Designing a minibinder for fibrinogen-like protein A

The target is fibrinogen-like protein A from Pomacea canaliculata.

Target sequence: MDTTDGGWLVIQRRRDFTVDFNRSWTEYKNGFGNISGDYWLGLDAIGKLMNHSYSRLRVDLVADPGRKYWAEYGEFFFSAIFYGDSPIRGYGLHVSGYSGDAGNGLTPSYQRDFITYDRNLNGCFSSRKGAWWYPYDCSTTTNLFTPDKNDMTWGDIGRVTFSEMKIKSEWY

Starting binder: GIKFNYNENSPENEAAFQIVNKMIEELKDEAERKLKAQGKSEKEIRNARYRLAKKLSFLAHTFSGDLDEILEKQRKLLEEELAQ

This is the structural model for those sequences.
């Protein structure tokens, strides 16, 4: 597959901020943007890939003045998914097996549902921060889906100017 | 007793939620150790660990009741996985 980098499939990119990430629940399920630029693959497509062994996550980040960081998770899937006849509910974030130099910026989001403005299950949606897997207190130091480039952050790094989320099959 | 409800936003419930999440990770690690001791392959262990993680996460997201009850249900899910 020529679209992978060492077997990694890109599911999210923020590079030039030409694509609006202030999107509805349906848009986050279906995906949006441009695969050769900024985009989001879609919760449903990612969920299907997870059923086909795509269970590893890597996040590549850049912070000013060009400093690169990375995080990897050996185990990645959406929690609380009903299989068979049941609908997928909240796309709860399961990540574990962290490694990297970025810090584990996803710890507060562990087991939290994905939130959009029109499916705001825990009441945490913020128009400035946009969609995300918001923690209990609605406060996040990590959000890669912010509408404004100046608000995109990862944990203790703070503001990042580039993100790329990618998944890899455990069976390569 | 102490209550846990996935959808409740309170400091008390957050503490219980963190206990439940810690148990998820501990049980996955225990499954790996026990399956290694049974001589299972790395592939079998990864599949079992991943399957258990999905069941534990589903339980956490759908549960409302006593904290002790969900911790017991989590333990039973490990036992079922090891019996396979």
């Amino acid at each position: 597959m020529d679209t992978t980098d060492g077997g990694w499939l890109v599911i999210q990119r923020r590079r030039d901020f030409t694509v609006d990430f202030n999107r509805s629940w349906t848009e986050y399920k279906n995906g949006f943007g441009n695969i050769s630029g900024d985009y989001w693959l879609g919760l449903d497509a990612i969920g299907k890939l997870m059923n086909h062994s795509y269970s590893r996550l890597r996040v590549d980040l850049v912070a000013d003045p060009g400093r690169k960081y990375w995080a990897e998770y050996g185990e990645f899937f959406f929690s609380a998914i009903f299989y068979g006849d049941s609908p997928i509910r909240g796309y709860g974030l399961h990540v574990s097996g962290y490694s990297g130099d970025a810090g584990n910026g996803l710890t507060p989001s562990y087991q939290r549902d994905f939130i959009t403005y029109d499916r705001n299950l825990n009441g945490c949606f913020s128009s400035r921060k946009g969609a995300w897997w918001y923690p209990y207190d609605c406060s996040t130091t990590t959000n890669l889906f912010t509408p404004d480039k100046n608000d995109m952050t990862w944990g203790d790094i703070g503001r990042v100017t580039f993100s790329e989320m990618k998944i890899k099959s455990e069976w390569y | 007793g102490i209550k846990f409800n996935y959808n409740e936003n309170s400091p008390e419930n957050e503490a219980a939620f963190q206990i439940v999440n810690k148990m998820i990770e501990e049980l996955k690690d225990e499954a790996e150790r026990k399956l290694k001791a049974q001589g299972k392959s790395e592939k079998e262990i990864r599949n079992a660990r991943y399957r258990l993680a999905k069941k534990l996460s589903f339980l956490a997201h759908t549960f409302s009741g006593d904290l002790d009850e969900i911790l017991e249900k989590q333990r039973k899910l490990l036992e079922e996985e090891l019996a396979q």

Every structure and binding effect described here comes from computation, and none has been measured.

1. The variant K28D/R46D is a far poorer predicted binder than the starting design, which remains our reference, the best design so far. In the reference, K28 on the binder's first helix forms a salt bridge with the target's E75 and hydrogen bonds to its H94 and S96. R46, on the second helix, pairs with the target's E170 and rests against W171. The variant cannot be placed on the target with confidence. Each change puts a short acid where a long, positive side chain meets a glutamate, so repulsion is a likely cause, though we cannot divide the blame.

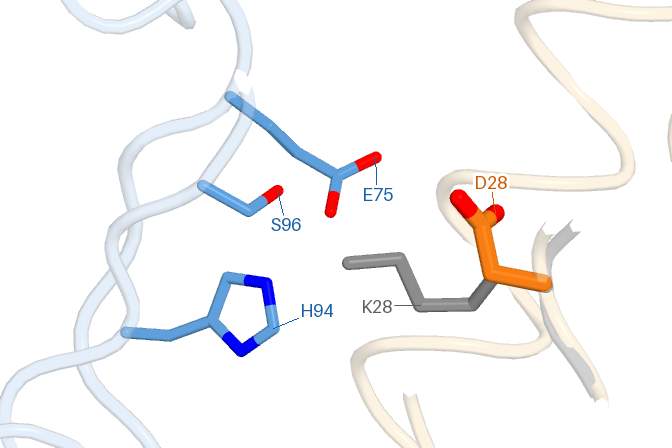
K28D is shown near target E75, H94 and S96, with the variant laid onto the earlier design's pose, the old side chain in gray, the new one in orange and the target's residues in blue. The close-ups each come from a single predicted structure, whose polar contacts are dashed; some don't hold up in repeat predictions, and the text doesn't count them.

2. With K43Q/A53S, predicted binding is essentially unchanged. Both positions lie on the second helix. Glutamine at 43 leans on the target's W171 just as lysine does. Serine at 53 keeps alanine's contact with the target's F77 and adds a hydrogen bond to E75, while the binder's Y50 loses its bond to the target backbone at F76. The gain and loss may cancel, or neither may matter much. We keep the reference.

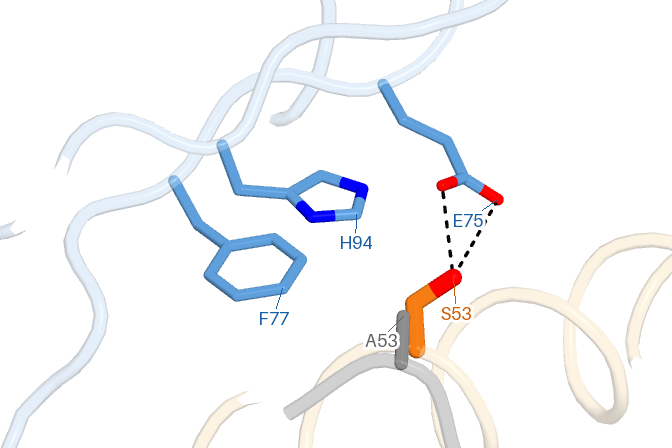
A53S is shown with target E75, F77 and H94.

3. H61R gives a much poorer predicted binder, and we leave it aside. In the reference, H61 on the second helix lies against the target's loop residues S79 and Q111 and hydrogen bonds to the backbone of Q111. With arginine there, no reliable arrangement of the complex emerges. Arginine is longer, more flexible and more consistently charged than histidine, but without a pose we cannot tell what troubles this particular design.

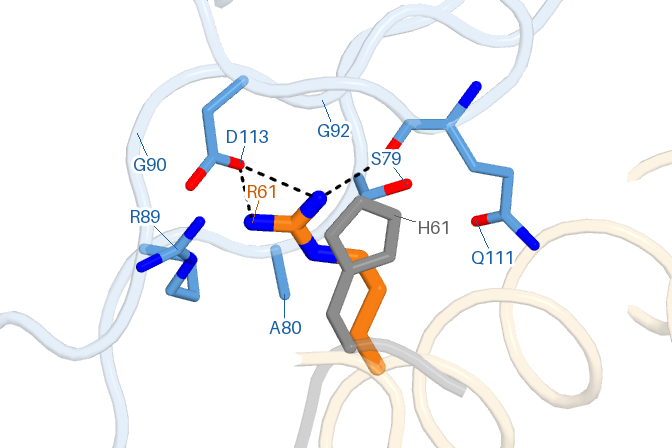
H61R is shown among target S79, R89, Q111 and D113.

4. Next comes R49H/S57W, also a far poorer predicted binder than the reference. On the second helix, R49 ordinarily forms a salt bridge with the target's E75, while little S57 sits against F77 and hydrogen bonds to H94 and Q111. The variant has no trustworthy pose. Histidine probably lacks the reach and charge to replace arginine, and tryptophan may be too large for the space serine occupies. Either could be enough, and neither change is kept.

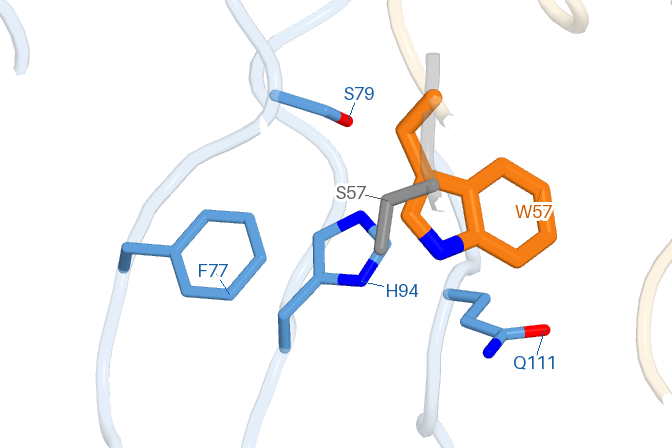
S57W is shown with target F77, S79, H94 and Q111.

5. The pair I24Y/Y50F makes a poorer predicted binder. On the first helix, I24 only grazes the target, whereas tyrosine reaches H94 and Q111 and hydrogen bonds to H94. On the second helix, phenylalanine at 50 keeps the contact with the target's F77 and shifts from S55 toward S53 and Y54, but it has no hydroxyl to bond to the F76 backbone. Elsewhere the binder's N21 gains a bond to Q111, while K28 loses its bond to S96, and K43 and R46 loosen their contacts around W171 and E170. The new interactions apparently do not repay the losses, so the reference stands.

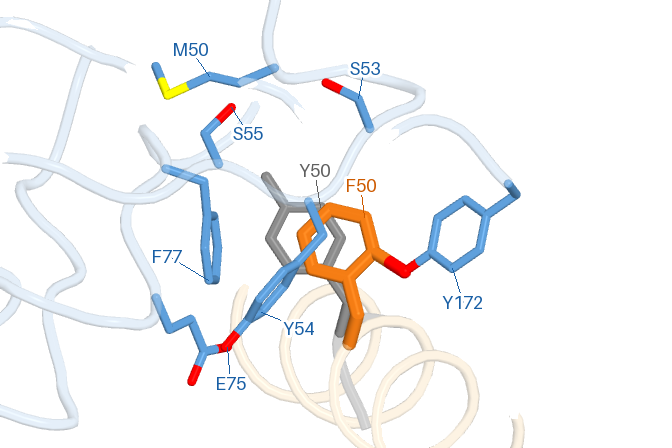
Y50F is shown beside target S53, Y54, S55 and F77.

6. K54Q yields a better predicted binder and becomes the reference. Lysine at this second-helix position simply lies against the target's F77. Glutamine keeps that contact, extends it to S79 and A80, and hydrogen bonds to the backbone of F78 and A80. An amide can both donate and accept hydrogen bonds, which plausibly suits this exposed stretch of target backbone. The binder's Y50 also moves toward H52 and S53 and gives up its bond to F76, so that bond appears dispensable. The gain comes even though the binder's K43 leaves W171 and its E25 approaches the target's similarly charged E75.

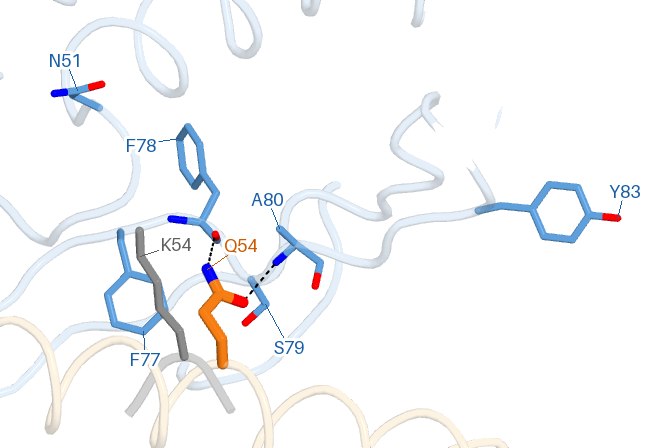
K54Q is shown with target F77, F78, S79 and A80.

7. Against this new reference, N7L/H61R is a poorer predicted binder. N7, in the binder's opening loop, has no lasting contact here, and leucine only brushes the target's R89. This time arginine at 61 has a defined place: it keeps histidine's bond to the Q111 backbone, touches S79 and forms a salt bridge with D113. Binder residues N21 and S57 gain hydrogen bonds, but Y6 loses its bond to the D113 backbone and K28 its bond to S96. A new salt bridge evidently does not guarantee an overall gain, and we take neither change forward.

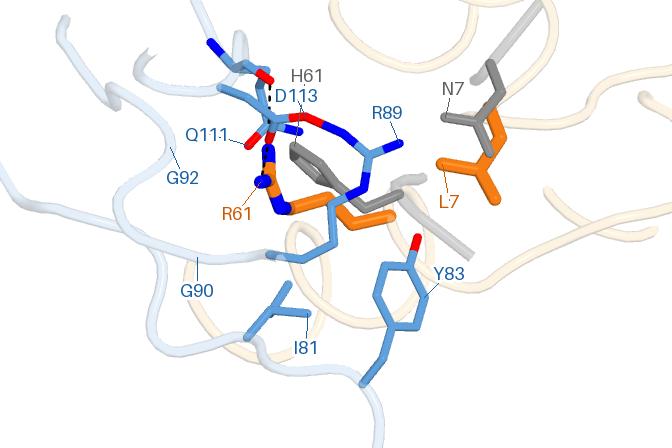
H61R and N7L are shown near target R89, Q111 and D113.

8. E14S/K28Y turns out a far poorer predicted binder, and the reference stays. Both changes remove a charge pair from the first helix: E14 meets the target's R112 and lies against Y136, while K28 meets E75 and bonds to H94 and S96. We get no dependable model of this complex. Serine is short and neutral, and tyrosine cannot supply lysine's positive tip, so the lost pairings are a reasonable explanation, although their separate costs are unknown.

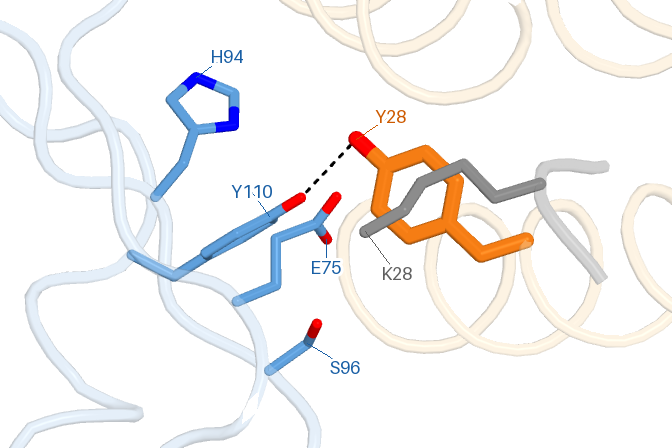
K28Y is shown with target E75, H94, S96 and Y110.

9. With A60P we get a poorer predicted binder. Alanine at this second-helix position makes no persistent contact, and proline only skims the target's Q111. The binder's S57 picks up contacts with F77 and Q111, Y50 slides from H52 and S53 back to S55, and E25 moves away from E75. This mixed set of shifts does not clearly explain the decline. Proline lacks the backbone NH that a helix uses for hydrogen bonding, so the cost may lie in the binder's own shape. Alanine stays.

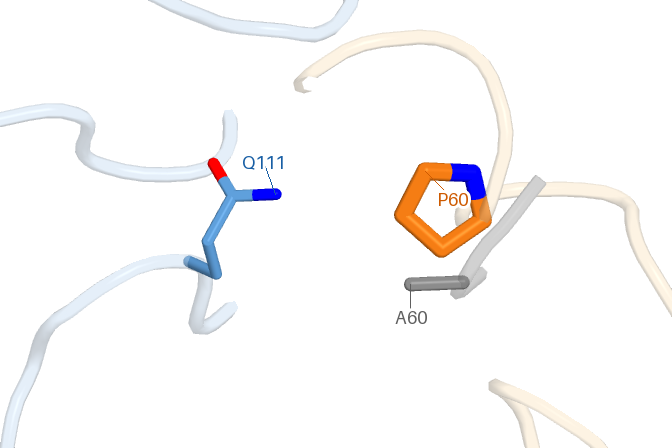
A60P is shown next to target Q111.

10. The variant K28Y/Y50L is a much poorer predicted binder and is dropped. In the reference, Y50 spreads its ring across the target's H52, S53, Y54 and F77, while K28 ties together E75, H94 and S96. The variant's position on the target is left uncertain. Leucine offers neither a broad, flat face nor a hydroxyl, and tyrosine at 28 again removes the positive charge. All the variants lacking K28 fare very badly, which suggests that it matters, but each carries a second change.

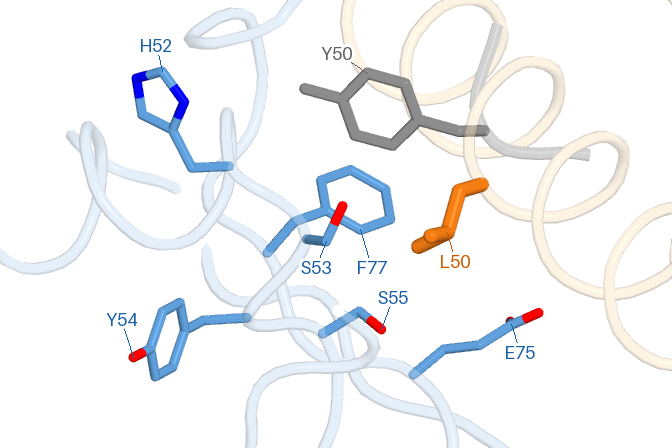
Y50L is shown among target H52, S53, Y54 and F77.

11. For P11W/E25H, the result is a far poorer predicted binder, so the reference holds. P11, early in the first helix, makes only glancing contact with the target's Y136. E25, farther along, touches and hydrogen bonds to Y110, though it sits near the negative E75. Removing that like charge might seem helpful, yet the variant finds no convincing placement. Histidine may fail to reproduce glutamate's hydrogen bonding, or a bulky tryptophan may disturb the start of the helix.

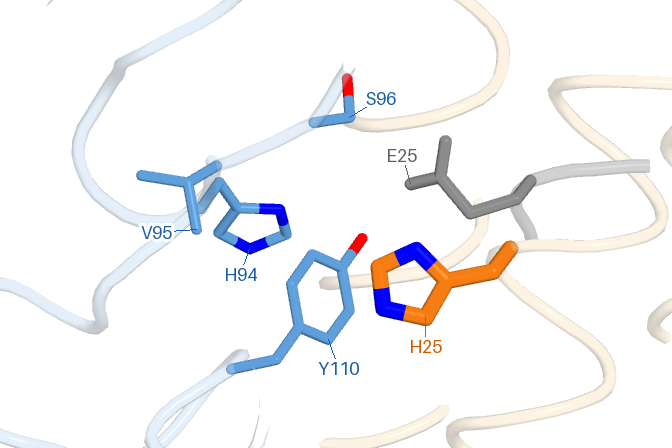
E25H is shown with target H94, S96 and Y110.

12. N9Q/H61R is a better predicted binder, and both changes join Q54 in the reference. In the opening loop, N9 merely rests against the target's Y136. Glutamine, one methylene longer, keeps that contact and reaches the backbone of N122 and Y136 with hydrogen bonds. Arginine at 61 retains the bond to the Q111 backbone and adds the salt bridge to D113, while the binder's E25 gains a bond to S96. Recall that H61R also appears in two poorer variants, so its value seems to depend on the surrounding sequence. With no test of N9Q alone, the credit belongs to the pair.

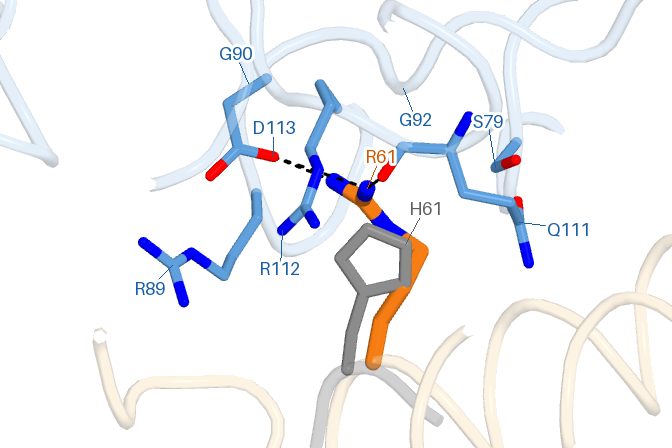
H61R is shown with target R89, Q111, R112 and D113.

13. F58K leaves us with a far poorer predicted binder. In the reference, F58 on the second helix nestles against I88 in a target loop, a contact between two nonpolar side chains. With lysine, the complex can no longer be modelled with any assurance. The likely reason is that a flexible, charged side chain replaces a hydrophobic ring at a spot where charge is poorly accommodated. We keep phenylalanine.

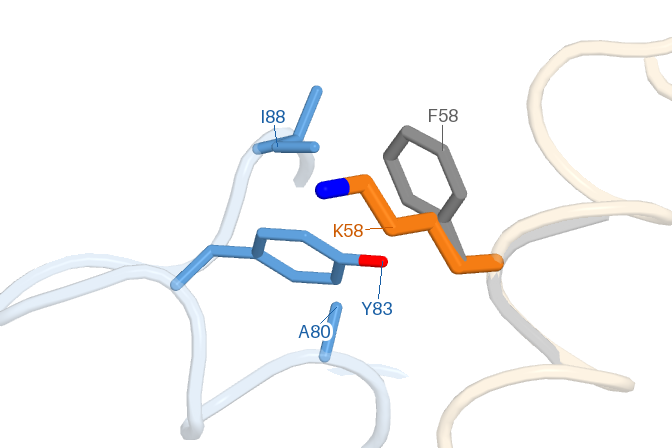
F58K is shown near target A80, Y83 and I88, with the variant laid onto the earlier design's pose.

14. On its own, N7L gives a much poorer predicted binder. In the current reference, N7 hydrogen bonds to the target's R89, whereas leucine holds no lasting contact. The losses spread: the binder's E25 lets go of S96, and its Y50 loses both contact with the target's H52 and a bond to the backbone of the target's M50. Leucine also features in the poorer seventh variant, where there is no steady N7 contact to lose, so asparagine may help shape the binder's loop as well. It stays in place.

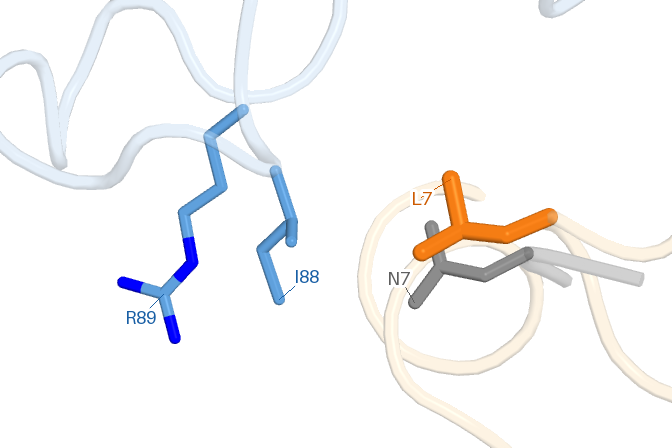
N7L is shown beside target I88 and R89.

15. R61M is a far poorer predicted binder than the reference. Methionine lies against the target's R89 and G92 but gives up both the bond to the Q111 backbone and the salt bridge with D113. The binder's S57 and F58 gain contacts with S79 and A80, yet K28 loses S96, and Y50 loses the target's M50 and H52. In this setting, nonpolar contact seems a poor substitute for the hydrogen bonding that both histidine and arginine can provide. Arginine is retained.

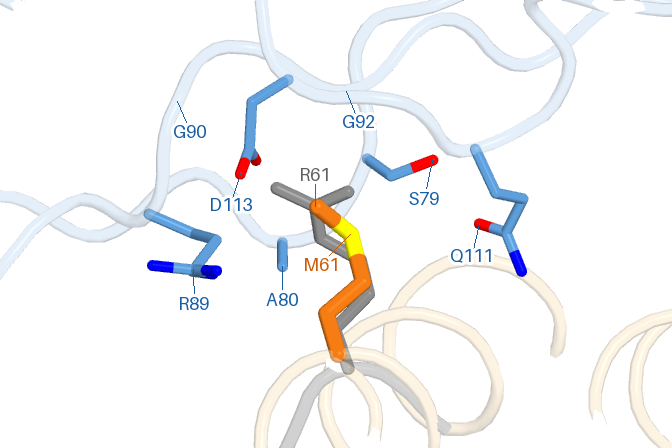
R61M is shown among target R89, G92, Q111 and D113.

The best design overall is the twelfth variant, which carries N9Q/K54Q/H61R. It is a far better predicted binder than the starting design, and its interface is modelled with confidence.

Final binder: GIKFNYNEQSPENEAAFQIVNKMIEELKDEAERKLKAQGKSEKEIRNARYRLAQKLSFLARTFSGDLDEILEKQRKLLEEELAQ

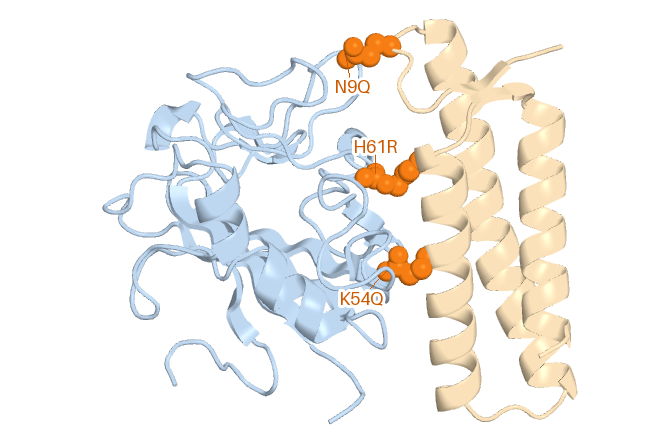
The whole final complex is shown with the target in pale blue, the binder in pale orange and the side chains that differ from the start as orange spheres.

So what does this target want? The predictions favor long, positive side chains at binder positions 28 and 49, facing the target's E75, and at 46, facing E170, with an acid at 14 opposite R112. That evidence comes from contacts and paired changes, so the individual contributions remain uncertain. They also favor glutamines that reach the target's backbone: most clearly at 54, beside F78 and A80, and at 9, beside N122 and Y136, in company with R61. Arginine at 61 links Q111 and D113, but is favored only alongside Q9 and Q54.

Around these, the models favor aromatic rings at binder positions 50, over the target's H52 to Y54 and F77, and 58, against I88. The binder's Y6 and F17 cover the target's Q111 to D113 loop, though neither is varied here. Asparagine at 7 and glutamate at 25 supply hydrogen bonds, as does a small serine at 57, while 43 and 53 tolerate the mild polar changes tried. The predictions argue against reversing or removing the paired charges, adding bulk at 57, putting a charge at 58 or proline at 60, and trading the polar side chains at 7 and 61 for nonpolar ones.